Designing a nanobody against a barstar family protein

How can one binder suit a surface where exposed nonpolar side chains and open backbone lie beside arginines and acidic residues? That is the problem posed by this site on a barstar family protein from a Geminicoccaceae bacterium. Every structure and outcome here comes from computer prediction, with no laboratory measurement.

Target sequence: MSGWPRVARLDGRQRTKAAVMRKLRRDLRLPRHFGGNLDALFDSLTTDVGGPVRVSWHVTKGAAAGLGDDLAPLRRTMEEAAAERPDLEVAIRG

Starting nanobody: QVQLVESVGGLVQPGDSLRLSCAASGPNLSEYLMAWFRQVPGKEREFVSHIFNNGYAVYADSVEGRFTISRDSAKRTVYLQMNTLAPEDTAAYYCAAIDLDRYTGFDISDVDSWGQGTLVTVSS

The predicted pose of the binder on its target:
Amino acid sequence: MSGWPRVARLDGRQRTKAAVMRKLRRDLRLPRHFGGNLDALFDSLTTDVGGPVRVSWHVTKGAAAGLGDDLAPLRRTMEEAAAERPDLEVAIRG
Amino acid sequence: QVQLVESVGGLVQPGDSLRLSCAASGPNLSEYLMAWFRQVPGKEREFVSHIFNNGYAVYADSVEGRFTISRDSAKRTVYLQMNTLAPEDTAAYYCAAIDLDRYTGFDISDVDSWGQGTLVTVSS
Repeated sequence: MSGWPRVARLDGRQRTKAAVMRKLRRDLRLPRHFGGNLDALFDSLTTDVGGPVRVSWHVTKGAAAGLGDDLAPLRRTMEEAAAERPDLEVAIRG
Repeated sequence: QVQLVESVGGLVQPGDSLRLSCAASGPNLSEYLMAWFRQVPGKEREFVSHIFNNGYAVYADSVEGRFTISRDSAKRTVYLQMNTLAPEDTAAYYCAAIDLDRYTGFDISDVDSWGQGTLVTVSS
């Protein structure tokens, strides 16, 4: 599997910050001690996860409503992490 | 559904260069990982290279430094520039698209669409 990207998928079923972090931890195989906060997410995406990596996020109306004020910081954190490393691609829709 | 059409390959001499192109059509092309694979007759299809929408490219060890994958989003086209070709590069080359919504990260069965393949022959 050398060269194949690791992909995390957020498809609208994750409607809370905790659910988003849990899905990311599972899909990217983040360690159990992953704190599930924005600083931990940024650090993991920029330092801990080997590339190539893609995060695909389909933000449905239901997910946006459920996340509320957590949506923008989550989006910003992932976009900022992708700006730090070219082998991380973040694709967010919705 | 994404549809892929490769350019015509060719017969070349060792040390020559050849450029393949793959025209892609279909909805939501930016959601697909675009890749090249190759197959020597009697062997399994093997990974050659893939490219993200942001242009980040990954190569198999056997071609790194000699092959370059690129894409032109405006033309919906993916290219494979093959330099310093050797007889071991003789194969059918396939353009591939991987739907990242269905991608499991395990193997070639994740490819959702294949081109018909194009033969590249490097004389020995």

Residues are numbered sequentially along each chain, rather than by an antibody convention. Substitutions are all in the binder, each made in the current lead, which is at first the starting nanobody.

1. Problem: Which way does D107P, in CDR3, move predicted binding? Solution: It improves, and this variant becomes the current lead. Asp107 only grazes the target's Trp4, whereas proline rests against it, probably a better partner for an indole than a carboxylate is. The binder's His50 also gains contact with target Trp4, and its Tyr56 with target Pro52.

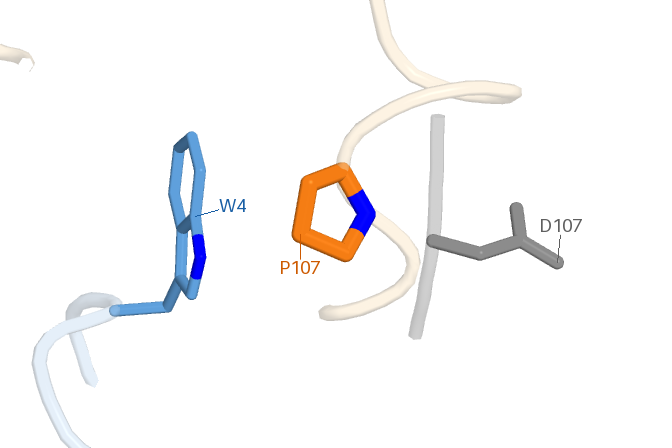
D107P near target Trp4, with the old binder laid onto the new pose; close-ups show the old side chain in gray, the new in orange and target residues in blue. In every panel, a dashed line is a polar contact in that particular model; some don't hold up in repeat predictions, and the text doesn't count them.

2. Problem: Where does F52K, in CDR2, stand against the current lead in predicted binding? Solution: Far behind. Phe52 lies against the target's Pro5, Pro52, Val53 and Glu89. With lysine, no reliable bound arrangement emerges. A charge may be costly in this partly nonpolar spot, despite the glutamate nearby.

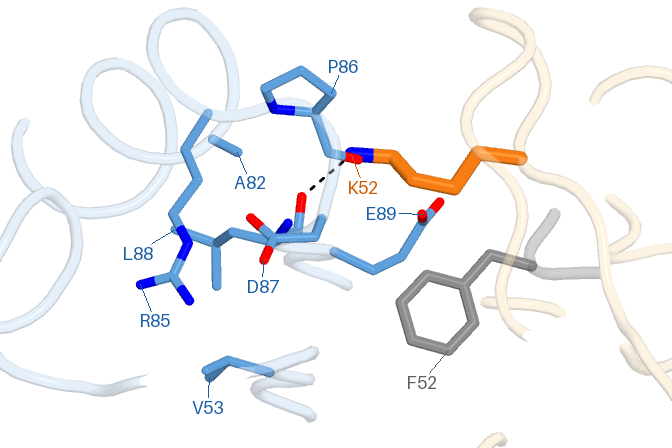
F52K with target Val53 and the stretch from Arg85 to Glu89.

3. Problem: How would L100I, in CDR3, change the modelled interaction? Solution: It would weaken it greatly. Leu100 touches the target's Arg54 and makes a backbone hydrogen bond to its Arg9. The isoleucine variant cannot be placed with confidence, so the cause is uncertain, but branching next to the backbone may fit poorly here.

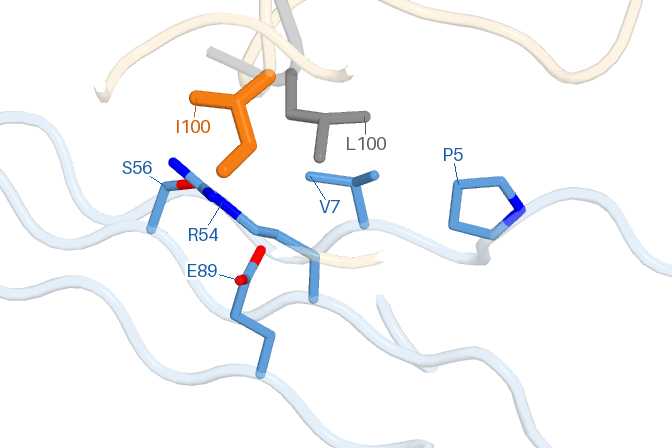
L100I laid onto the earlier design's pose, with target Pro5, Val7 and Arg54.

4. Problem: With L100W, is the predicted complex more or less stable? Solution: More stable, and the substitution is carried forward. Tryptophan keeps leucine's contacts with target Arg9 and Arg54 and also reaches Pro5 and Val7. Its broad ring seems to cover more nonpolar surface without isoleucine's early branch. Binder His50 gains target Pro5 and binder Phe52 gains target Asp87, although binder Asp101 loses its backbone bond to target Arg9.

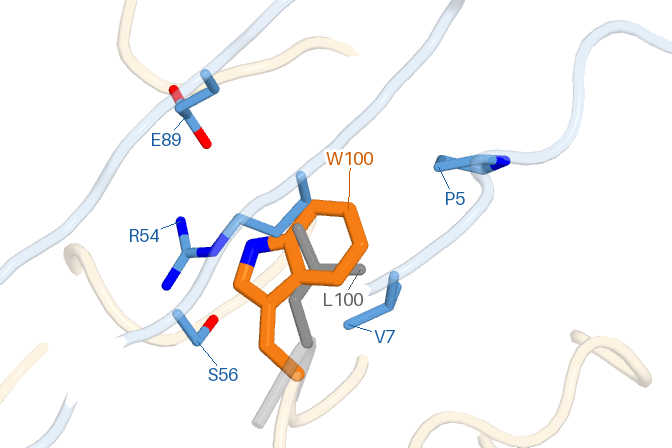
L100W with target Pro5, Val7 and Arg54.

5. Problem: In which direction does F52Y shift predicted binding? Solution: It deteriorates. Tyrosine trades phenylalanine's packing against target Val53 for a hydrogen bond to that residue's backbone, and binder His50 loses target Pro5. As with lysine, a polar tip appears unwelcome, even when it finds a partner.

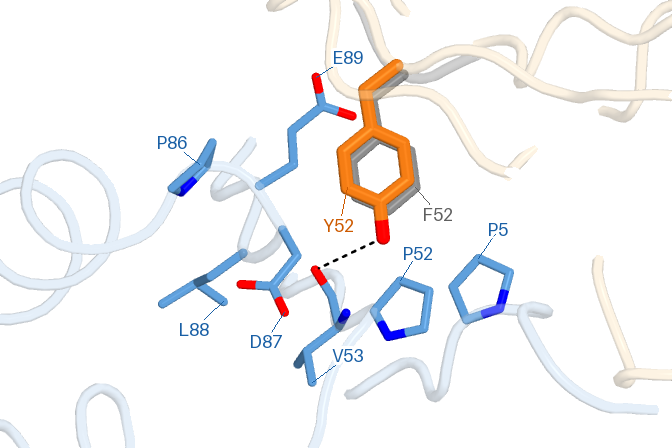
F52Y with target Pro5, Pro52, Val53 and Glu89.

6. Problem: How does F52M compare with the current lead in computed binding? Solution: It comes out ahead and takes over. Methionine gives up target Val53 but keeps Pro5, Pro52, Asp87 and Glu89, while the binder's Asn53 and Asn54 settle against that glutamate. A flexible side chain with no polar tip may let CDR2 seat more closely.

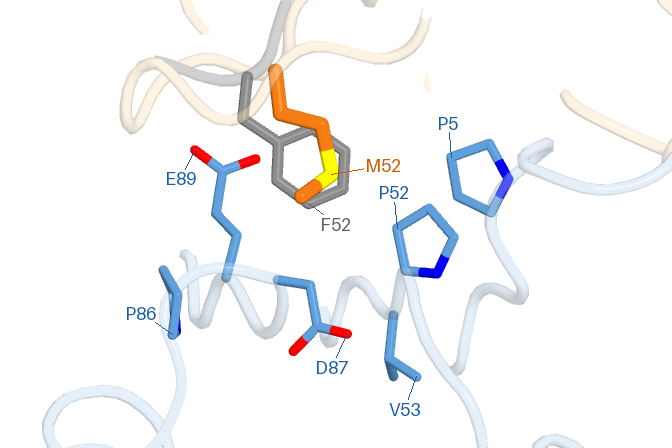
F52M with target Pro5, Pro52, Asp87 and Glu89.

7. Problem: What would L33V, in CDR1, do to the predicted interaction? Solution: It would weaken it sharply. Leu33 spans the target's Trp4 and Pro5, but the shorter valine reaches only Trp4. Binder Met52 also loses target Pro52 and Asp87. Leucine's length is probably needed to fill the space beside Pro5.

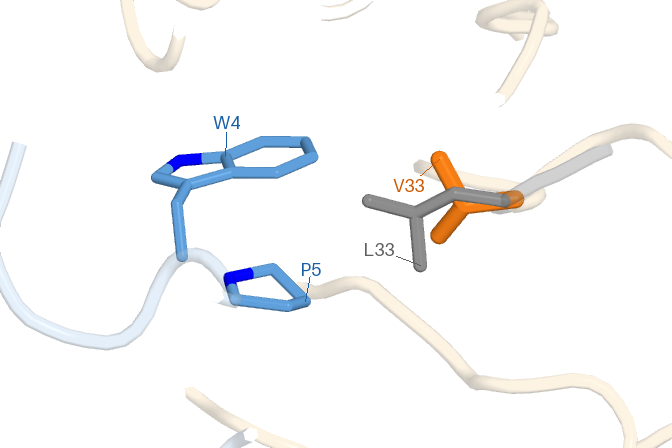
L33V with target Trp4 and Pro5.

8. Problem: Would Y56V, in CDR2, make the modelled complex more or less stable? Solution: Much less stable. Tyr56 covers the target's Pro52, Pro86 and Asp87. Valine retains only Asp87, which binder Met52 no longer touches. Prolines pair well with aromatic faces, and losing that pairing is the likely cost.

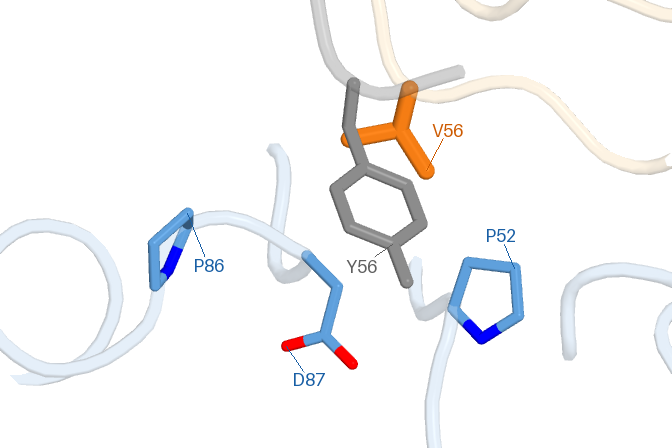
Y56V with target Pro52, Pro86 and Asp87.

9. Problem: Does N53S, in CDR2, move predicted binding up or down? Solution: Neither appreciably, so Asn53 stays. Serine keeps the backbone bond to target Glu89 and replaces asparagine's hydrogen bond to target Arg54 with another to Glu89, perhaps an even exchange. Binder Met52 loses target Asp87 and binder Tyr103 loses target Trp4, with no evident net cost.

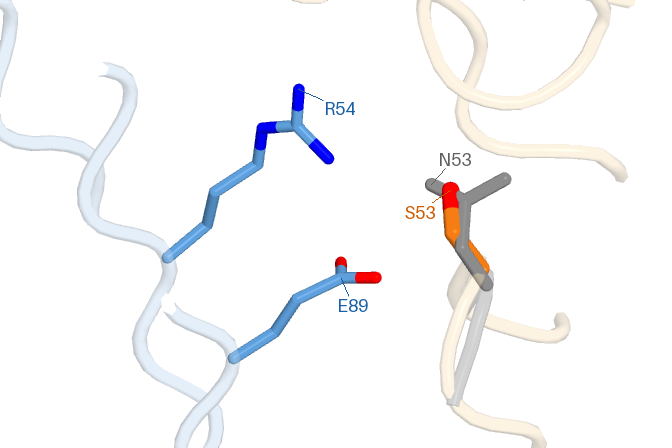
N53S with target Arg54 and Glu89.

10. Problem: Where does D101S, in CDR3, rank in predicted binding? Solution: Level with the current lead, which is kept. Asp101 just brushes the target's Arg9, and serine restores the backbone hydrogen bond to it. That bond seems to matter little, consistent with its loss in the L100W variant.

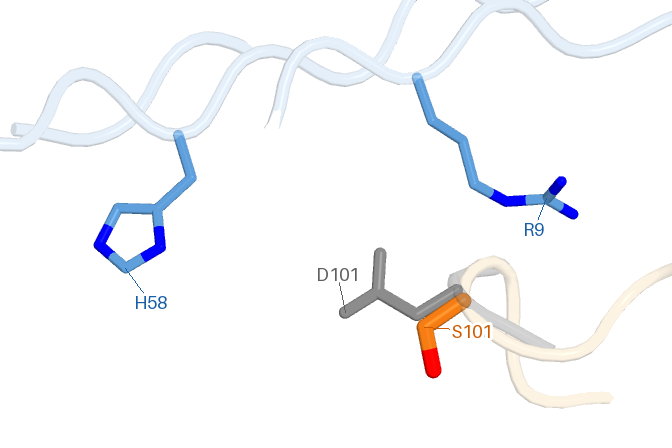
D101S with target Arg9 and His58.

11. Problem: How would E31Y, in CDR1, affect the computed interaction? Solution: It likely wouldn't change it, and Glu31 remains. Glutamate lies along the target's Arg93 and forms a salt bridge with it, while tyrosine keeps only the packing. Either the ring compensates or the charge pair contributes little.

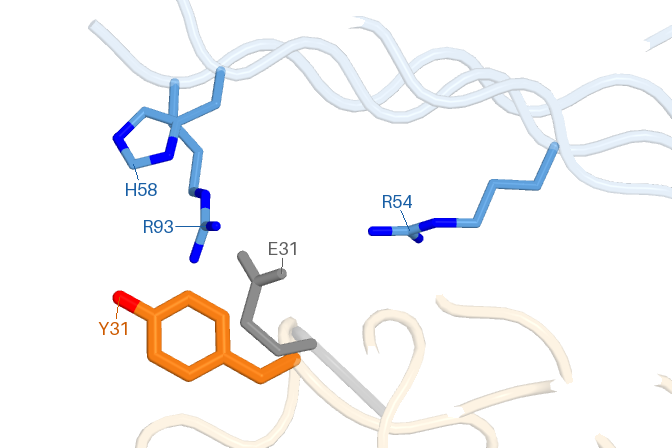
E31Y with target Arg54, His58 and Arg93.

12. Problem: If Y103H goes into CDR3, is the predicted complex more or less stable? Solution: About equally stable, so Tyr103 is retained. Like tyrosine, histidine touches target Trp4 and Val7 and hydrogen bonds to Arg9 and the Pro5 backbone. It loses packing against target Pro5, and binder Met52 loses target Pro52 and Asp87. New hydrogen bonds from binder His103 and Asp110 to target Trp4 may offset this.

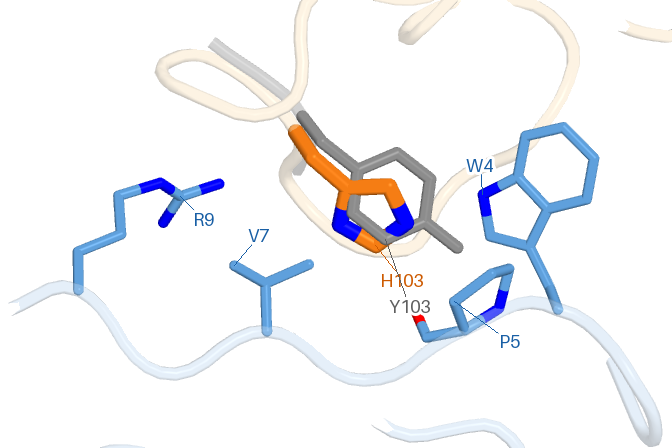
Y103H with target Trp4, Pro5, Val7 and Arg9.

13. Problem: Which way does predicted binding go with E31D? Solution: It holds steady, and the current lead stands. The shorter aspartate preserves the salt bridge to target Arg93 but loses glutamate's packing. Taken with E31Y, this suggests that either kind of contact suffices, or that neither matters much.

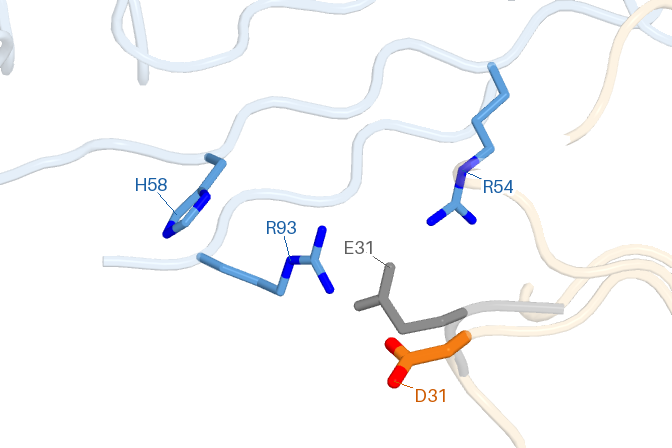
E31D with target Arg54, His58 and Arg93.

14. Problem: Is R102K, in CDR3, ahead of or behind the current lead in modelled binding? Solution: Roughly level, and it is not adopted. Arginine and lysine both only skim the target's Arg9, so swapping one positive charge for another presumably alters little.

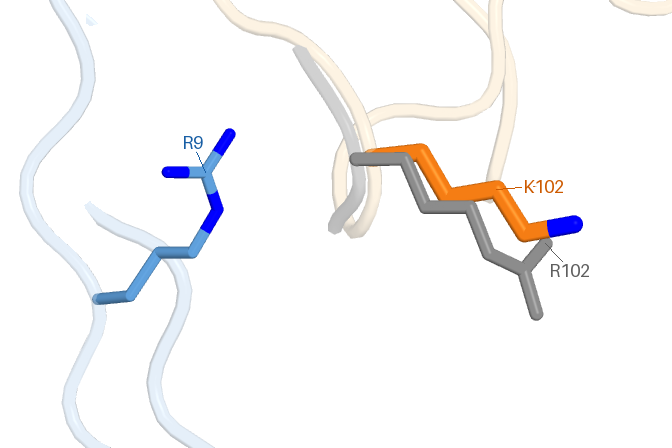
R102K with target Arg9.

15. Problem: How would Y56F change the predicted interaction? Solution: Hardly at all, and Tyr56 stays. Phenylalanine covers the same target residues, Pro52, Pro86 and Asp87. Set beside Y56V, this suggests that the ring matters and the hydroxyl is dispensable.

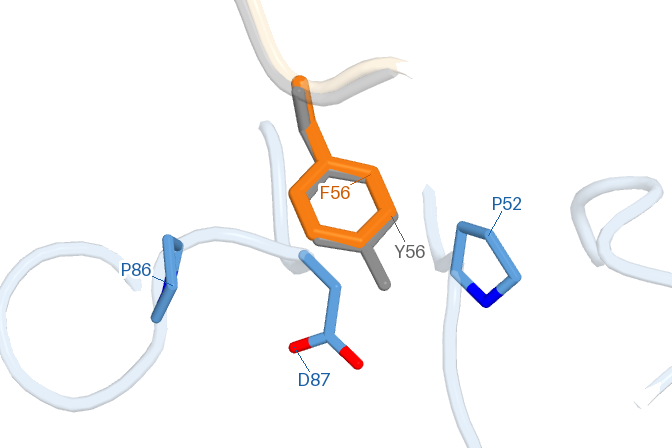
Y56F with target Pro52, Pro86 and Asp87.

16. Problem: Does V58S, in CDR2, raise or lower the complex's computed stability? Solution: It stays about the same, so Val58 is kept. Both residues touch the target's Gly3, and serine adds a hydrogen bond to its backbone, while binder Met52 loses target Asp87. The new bond may merely replace one to water.

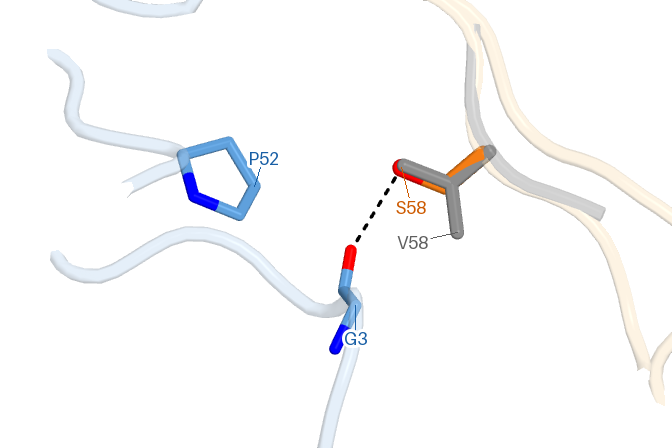
V58S with target Gly3 and Pro52.

The best design overall is F52M/L100W/D107P. It is predicted to bind far better than the starting nanobody, with moderate confidence in the modelled interface.

Final sequence: QVQLVESVGGLVQPGDSLRLSCAASGPNLSEYLMAWFRQVPGKEREFVSHIMNNGYAVYADSVEGRFTISRDSAKRTVYLQMNTLAPEDTAAYYCAAIDWDRYTGFPISDVDSWGQGTLVTVSS

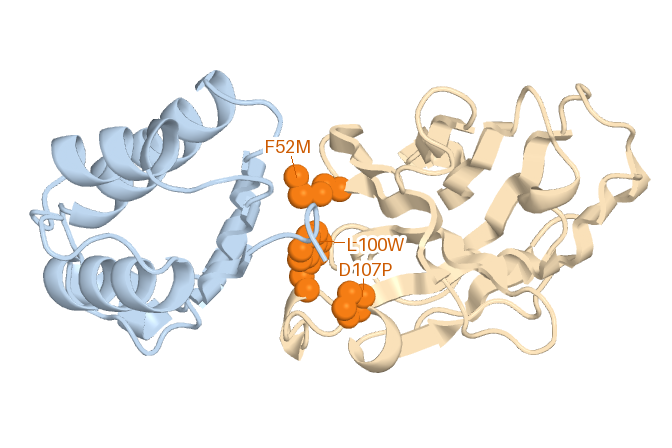
The whole final complex, with the target in pale blue, the binder in pale orange and side chains that differ from the start as orange spheres.

What does this target want from a binder? The predictions favor nonpolar cover for its N-terminal stretch from Trp4 to Val7: proline at binder position 107, tryptophan at 100 and leucine at 33, with tyrosine or histidine at 103. Around the target's Pro52 and Pro86 to Glu89, they favor flexible, uncharged methionine at binder position 52 and an aromatic ring at 56. Hydrogen bonds to the target's Gly3, Arg9 and Glu89 persist in the best design, but new hydrogen bonds bring no clear predicted gain, and binder positions 31, 53, 58, 101 and 102 tolerate the substitutions tried. The predictions argue against lysine or tyrosine at 52, isoleucine at 100, and shortening 33 or 56 to valine.